The target is a DUF1801 domain-containing protein from Bacteroidota.

Target sequence: MLEDLNNFYLNKAEPERSVFMALRHIIINFDQEITEAWKYRMPCFCYRGKPFCYLWKDKVSEAPYLLVVKGGQIDHPSLVQGNRAKMKILPIDVAQDIPINEIKEVLTLAKALY

Starting minibinder sequence: GAEEILALVRLMRKARKAGKSAKQTKALAKRKMPEAYRKLKEVFDVDGEDEDFADTVIDFSDDEIRQQVEAYQ

In silico complex, binder last:
């Protein structure tokens, strides 16, 4: 399980590995009460012991995204619900610099729901 | 396979949309498709300690579910 979590990050080729490690760092450092686990076979970031978001990658586009657990309760232009009942995704456009401020904005809105 | 798992997930999504509780949906899944349910739990409840894993997993996309089932095999 810890090995699987580490392998998620370490088994990626550059520059993808560096991008995912940067996203990991941004999420972990967003709040002191965030922890990371391996749940549902993906990185799961928990706030106060409850799932907060997951980090994943779109198979076709290879773009990373955050799967925001309480996203359905958040109205933000960058969040996409699709057919999901509860969660929304935050797609990350890595063709430019990682959008740190946009990510923190979404995480702030999500944290307020806990 | 992945298609049997996805059929179960779609059954559970339909039940939740029809107003059944998470508990009722889990019971339906176990009764109607017991082997698919066992496999779903095996793939997604890594520690065996998440009693709500199914209600979370049905909110993942079909592509997310398919990827995890195929990687598990």
């Amino acid at each position: 399980m810890l090995e699987d979590l580490n392998n998620f990050y370490l088994n990626k080729a550059e520059p993808e590995r560096s991008v995912f490690m940067a996203l990991r760092h941004i999420i972990i450092n967003f709040d002191q009460e965030i922890t990371e686990a391996w749940k549902y076979r993906m990185p799961c970031f928990c706030y106060r012991g409850k799932p907060f978001c997951y980090l994943w990658k779109d198979k076709v586009s290879e773009a990373p995204y955050l799967l925001v657990v309480k996203g359905g309760q958040i109205d933000h232009p960058s969040l996409v619900q699709g057919n999901r009942a509860k969660m929304k995704i935050l797609p990350i456009d890595v063709a430019q610099d990682i959008p740190i401020n946009e990510i923190k904005e979404v995480l702030t809105l999500a944290k307020a729901l806990y | 396979g992945a298609e049997e798992i996805l059929a179960l997930v779609r059954l559970m999504r339909k039940a939740r949309k029809a107003g059944k509780s998470a508990k009722q949906t889990k019971a339906l899944a176990k009764r109607k498709m017991p082997e698919a349910y066992r496999k779903l739990k095996e793939v997604f409840d890594v520690d065996g300690e998440d009693e709500d894993f199914a209600d979370t997993v049905i909110d993942f996309s079909d592509d997310e579910i398919r990827q995890q089932v195929e990687a598990y095999q």

All structures are predictions, and each effect on binding is computed from them rather than measured.

The first design, Asp59Val, is a far poorer predicted binder than the starting sequence, which serves as the initial reference. In binder helix 4, Asp59 lies against the target's Arg84–Met87 loop and hydrogen-bonds to the backbone of Ala85, Lys86 and Met87. A valine side chain cannot form such bonds, which may explain the loss, although this variant yields no reliable pose to inspect.

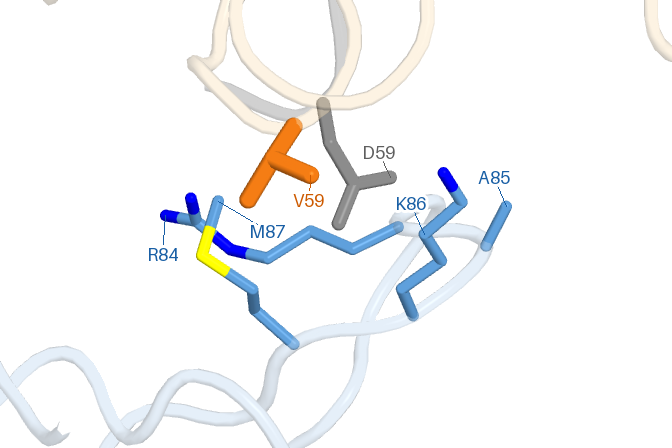
Asp59Val overlaid on the reference pose, with the old side chain gray, the new one orange and target Arg84–Met87 blue. Throughout, dashed lines are the polar contacts of just the one model drawn; the discussion ignores those that don't recur across predictions.

Asp59Tyr also comes out behind in the prediction. The ring rests against target Lys86 but makes none of aspartate's hydrogen bonds, and binder Asp55 loses its salt bridge to that lysine. Packing appears to be an inadequate substitute for polar contacts here.

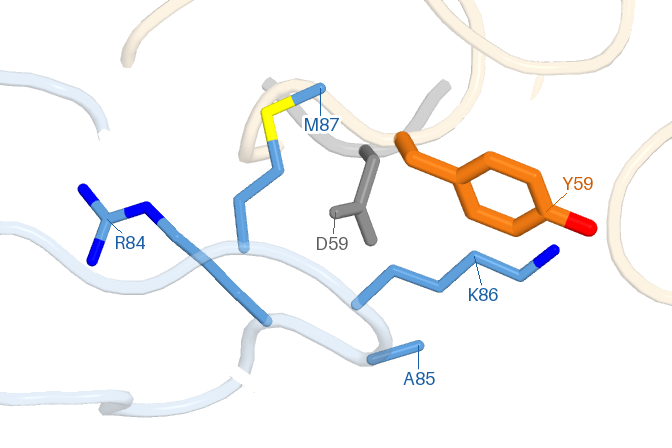
Asp59Tyr beside target Arg84–Met87.

Ala22Ser is predicted to be neutral. Neither residue at this helix 2 position makes steady contact with the target. The salt bridge from binder Asp55 to target Lys86 disappears again, suggesting that it is dispensable.

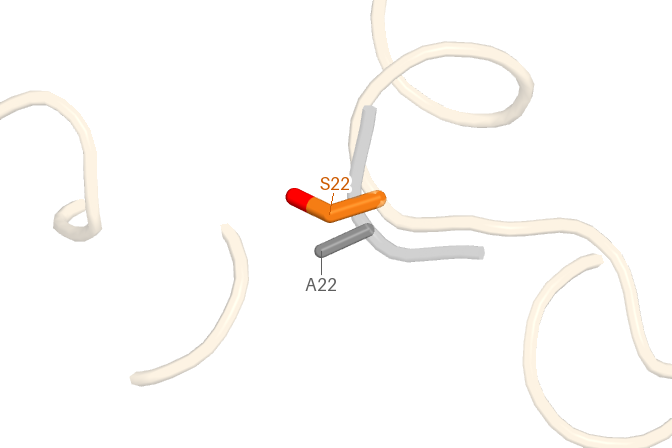
Ala22Ser, with no target residue near enough to show.

Tyr72Phe performs on a par with the reference in silico. Either ring in helix 5 only grazes target Arg41, so the hydroxyl seems to contribute little.

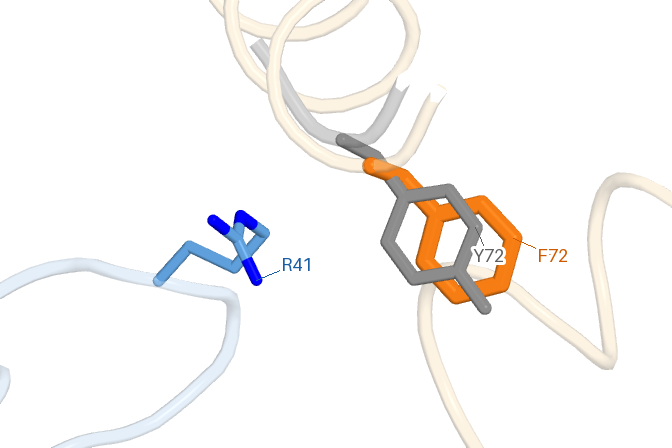
Tyr72Phe near target Arg41.

Ser61Asp is predicted to weaken binding. Binder Ser61, in the loop before helix 5, scarcely reaches target Arg84, whereas aspartate forms a salt bridge with it. That apparently favorable contact does not explain the result.

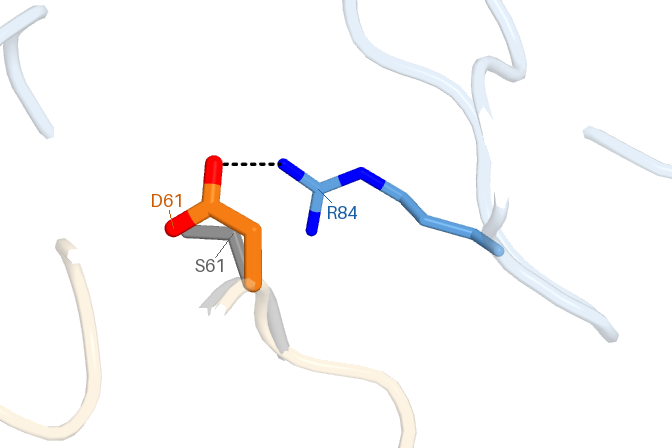
Ser61Asp beside target Arg84.

Ser61Leu likewise underperforms in silico. Leucine packs against target Arg84, while target Arg41 trades binder Gln68 for Glu42, Val43 and Asp45, and binder Val57 leaves target Tyr40. Since neither charge nor hydrophobic bulk helps, serine may matter for the binder's own loop shape.

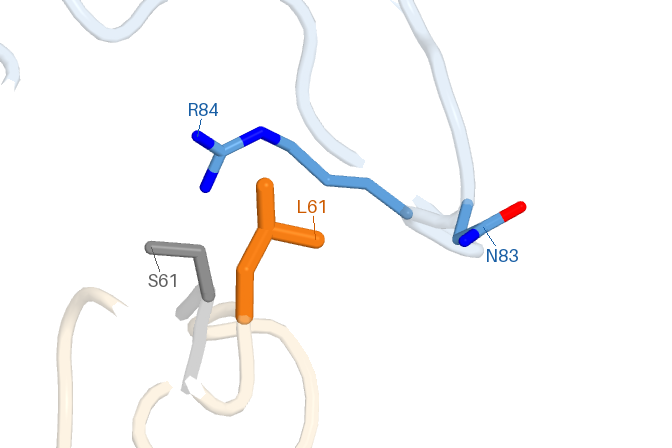
Ser61Leu with target Asn83 and Arg84.

Thr56Ile comes out far behind in the prediction. Threonine in helix 4 contacts target Tyr40, and isoleucine additionally reaches target Met42, Tyr54, Leu67 and Met87. However, the pose shifts, and binder Asp55 and Asp59 lose their bonds to target Lys86 and Arg84, respectively. The larger side chain may enter this hydrophobic patch only by displacing the binder.

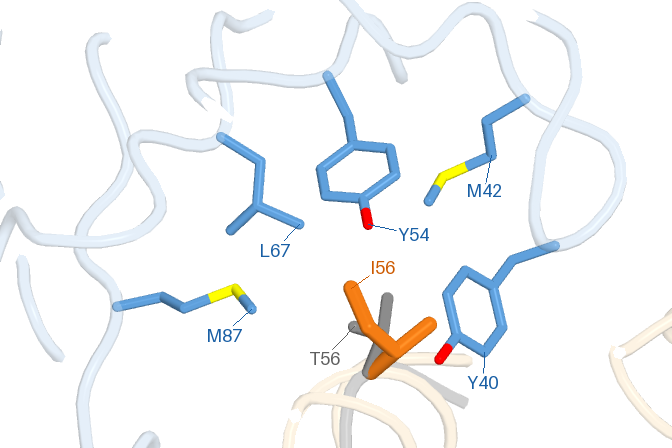
Thr56Ile, with the old binder overlaid on the new pose, among target Tyr40, Met42, Tyr54, Leu67 and Met87.

Asp59Gln is a poorer predicted binder. Glutamine retains the hydrogen bonds to the target loop but packs against less of it, and binder Phe60 loses contact with target Met87. Together with the valine and tyrosine results, this suggests that the loop prefers a short, negatively charged acceptor.

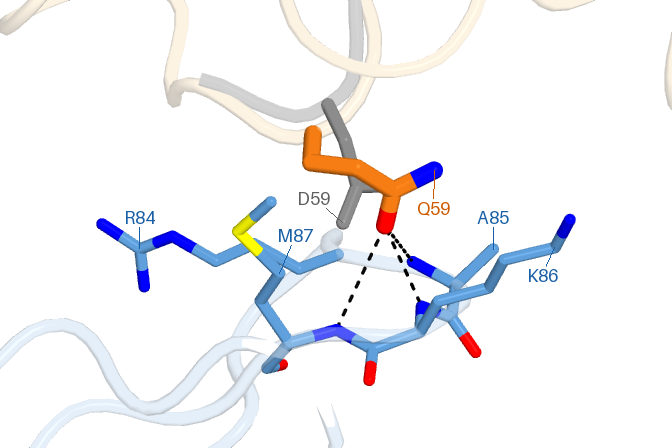
Asp59Gln beside target Arg84–Met87.

Gln68His is predicted to strengthen binding and becomes the reference. In helix 5, glutamine hydrogen-bonds to the backbone of target Tyr40 and Arg41 and lies against Arg41 and Trp56. Histidine keeps the Tyr40 bond and packs against target Met42 and Trp56, while Arg41 engages binder Glu42, Val43 and Asp45. The imidazole probably suits this site because it combines a flat packing surface with hydrogen bonding.

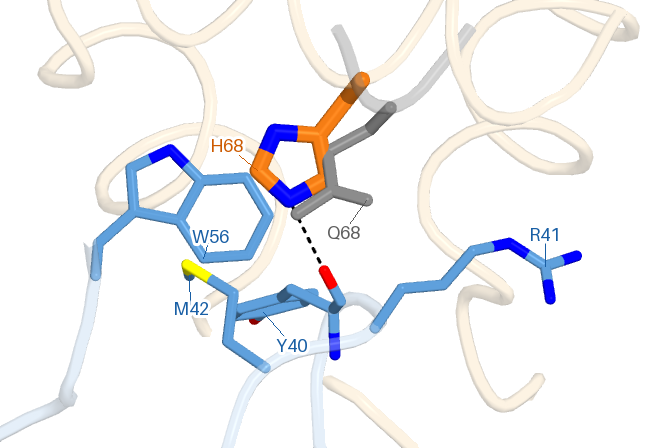
Gln68His among target Tyr40, Arg41, Met42 and Trp56.

His68Phe underperforms the new reference in silico. Phenylalanine preserves the packing against target Met42 and Trp56 but cannot hydrogen-bond to the Tyr40 backbone, and binder Gln67 loses its bond to Trp56. Salt bridges gained at target Lys39 do not compensate, supporting a role for histidine's polar nitrogens.

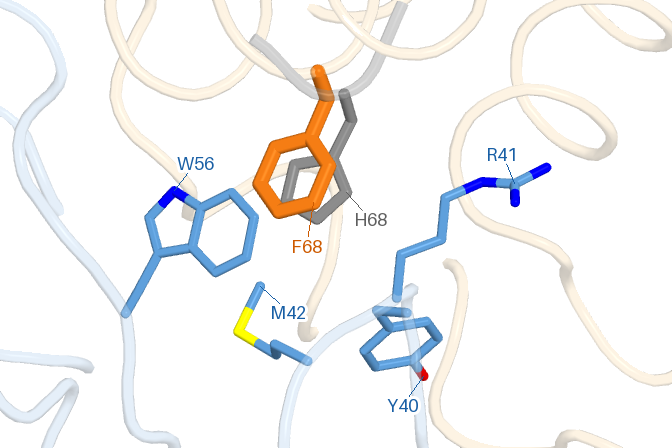
His68Phe among target Tyr40, Arg41, Met42 and Trp56.

Phe44Tyr leaves predicted binding essentially unchanged. This helix 3 ring still lies against target Tyr40 and now also meets target Arg41, which exchanges binder Glu42, Val43 and Asp45 for His68. The gains and losses may cancel, and the mutation is not retained.

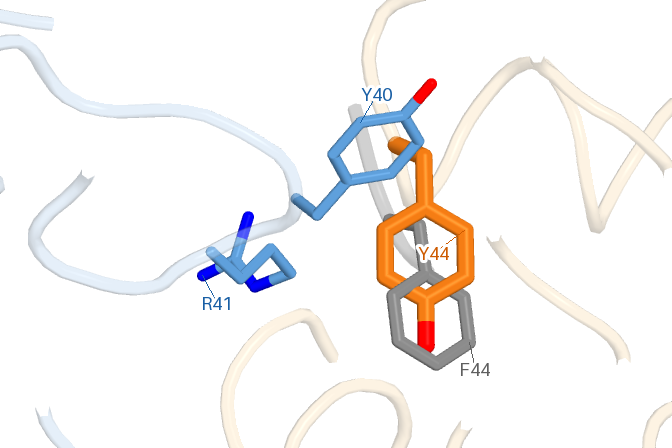
Phe44Tyr beside target Tyr40 and Arg41.

Phe44Trp is predicted to be strongly deleterious. Tryptophan also contacts target Tyr40, but binder Phe60 loses its packing on that residue and His68 its hydrogen bond to it. The bond from binder Gln67 to target Trp56 disappears too. The site seems to accommodate a single ring, whereas an indole may disturb the surrounding fit.

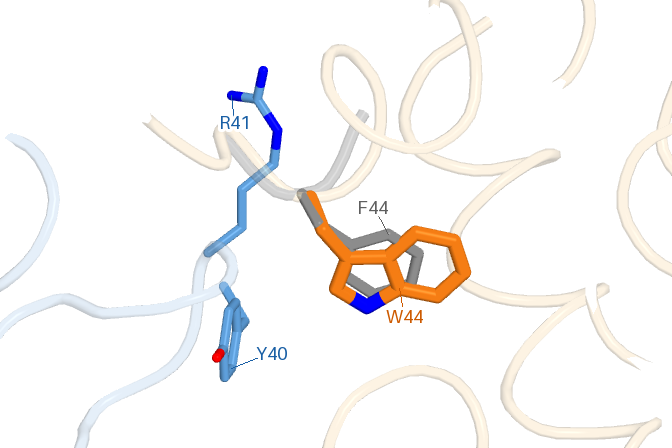
Phe44Trp beside target Tyr40 and Arg41.

Asp45Gly comes out ahead in the prediction and joins Gln68His in the reference. Aspartate, in the loop after helix 3, packs against target Arg41, which glycine hardly touches. Binder Val57 leaves target Tyr40, while Asp59 recovers a backbone hydrogen bond to target Arg84 that was lost with Gln68His. Glycine's conformational freedom may let the binder settle better, though the local contacts alone do not explain the gain.

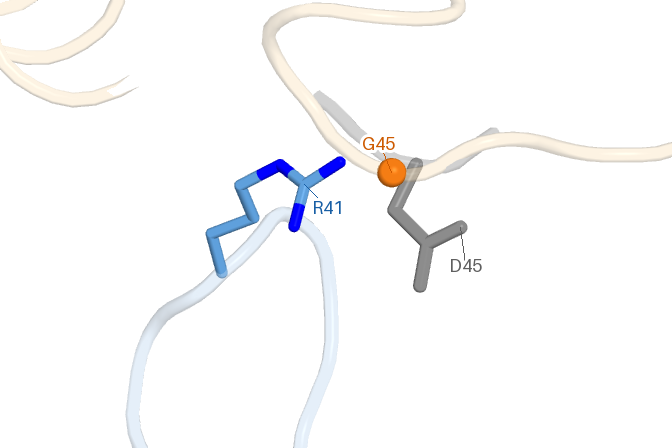
Asp45Gly near target Arg41.

Ser61Ala is a far poorer predicted binder than this double mutant. Alanine, like serine, only brushes target Arg84, yet binder Phe60 leaves target Tyr40, and binder Asp59 and Gln67 lose hydrogen bonds to target Arg84 and Trp56, respectively. The serine hydroxyl may cap helix 5 and organize the preceding loop in a way that none of the tested replacements reproduces.

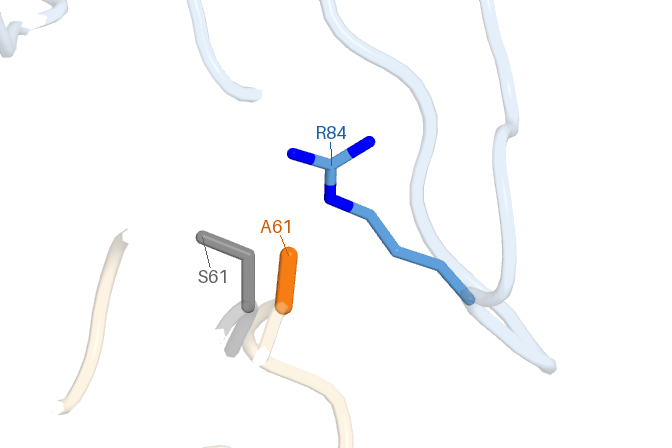
Ser61Ala near target Arg84.

Asp59Tyr, now made in the double mutant, is again predicted to weaken binding. The ring covers target Ala85, Lys86 and Met87 but forms none of aspartate's bonds to their backbone, consistent with this loop needing a compact polar partner.

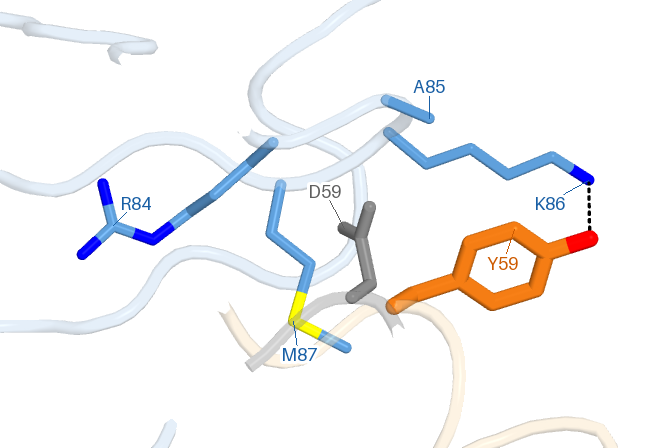
Asp59Tyr with target Arg84–Met87.

Val43Tyr comes out level in the prediction and is not retained. This helix 3 position bonds to target Arg41 through its backbone, which either residue can supply. New contacts from binder Asp63 to target Lys59 bring no evident advantage.

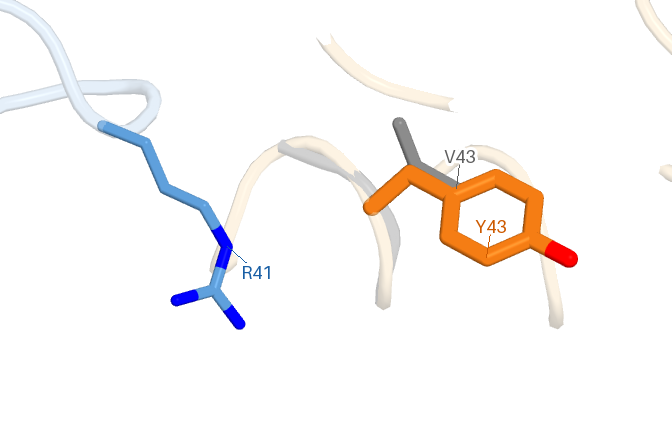
Val43Tyr beside target Arg41.

Val46Trp underperforms by a wide margin in silico. Valine, in the loop after helix 3, nestles against target Tyr40, whereas tryptophan finds no stable target contact. Binder Asp59 also loses its backbone bond to target Arg84. The indole is probably too large for the space valine fills.

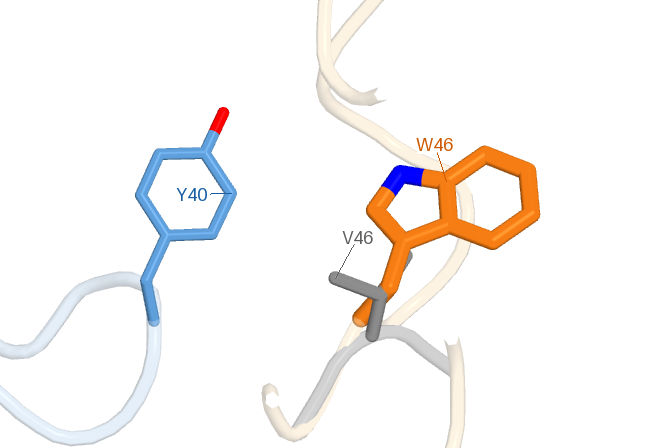
Val46Trp with target Tyr40.

Glu64Gln is predicted to be neutral, so the reference stands. In helix 5, glutamine keeps the hydrogen bond to target Tyr65, gives up the salt bridge to target Arg84 and gains packing against target Trp56. A negative charge therefore appears optional here.

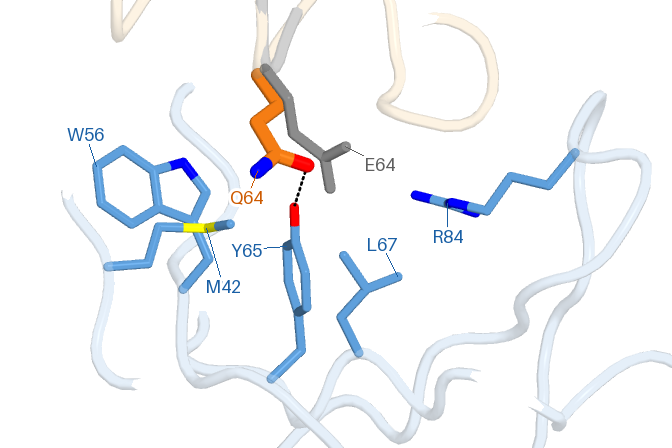
Glu64Gln among target Met42, Trp56, Tyr65, Leu67 and Arg84.

The best design overall is Asp45Gly+Gln68His, a far better predicted binder than the starting sequence, with a confidently modelled interface.

Final sequence: GAEEILALVRLMRKARKAGKSAKQTKALAKRKMPEAYRKLKEVFGVDGEDEDFADTVIDFSDDEIRQHVEAYQ

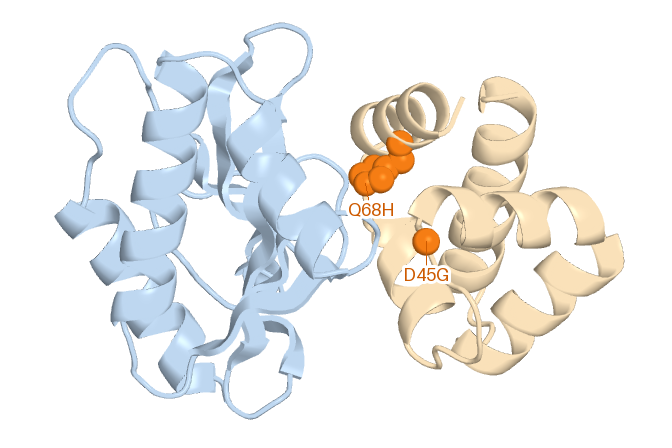
The final complex, with the target pale blue, the binder pale orange and Asp45Gly+Gln68His marked by orange spheres.

The predictions favor a binder that surrounds target Tyr40 with closely fitted side chains, here Phe44, Val46, Asp50, Phe53, Thr56 and Phe60, with Phe60 also covering target Met42, Leu67 and Met87. They favor aspartate at binder position 59, to engage the backbone of the target's Arg84–Met87 loop, and histidine at 68, to pack against target Met42 and Trp56 while bonding to the Tyr40 backbone. In the binder's loops, glycine at 45 and serine at 61 are preferred despite minimal target contact.

Binder positions 22, 43, 64 and 72 tolerate the mutations tested, and 44 accepts tyrosine. The predictions disfavor tryptophan at 44 or 46, isoleucine at 56, a nonpolar ring at 68 and every tested replacement of Asp59 or Ser61. On this surface, extra bulk or an added salt bridge is not in itself enough to improve predicted binding.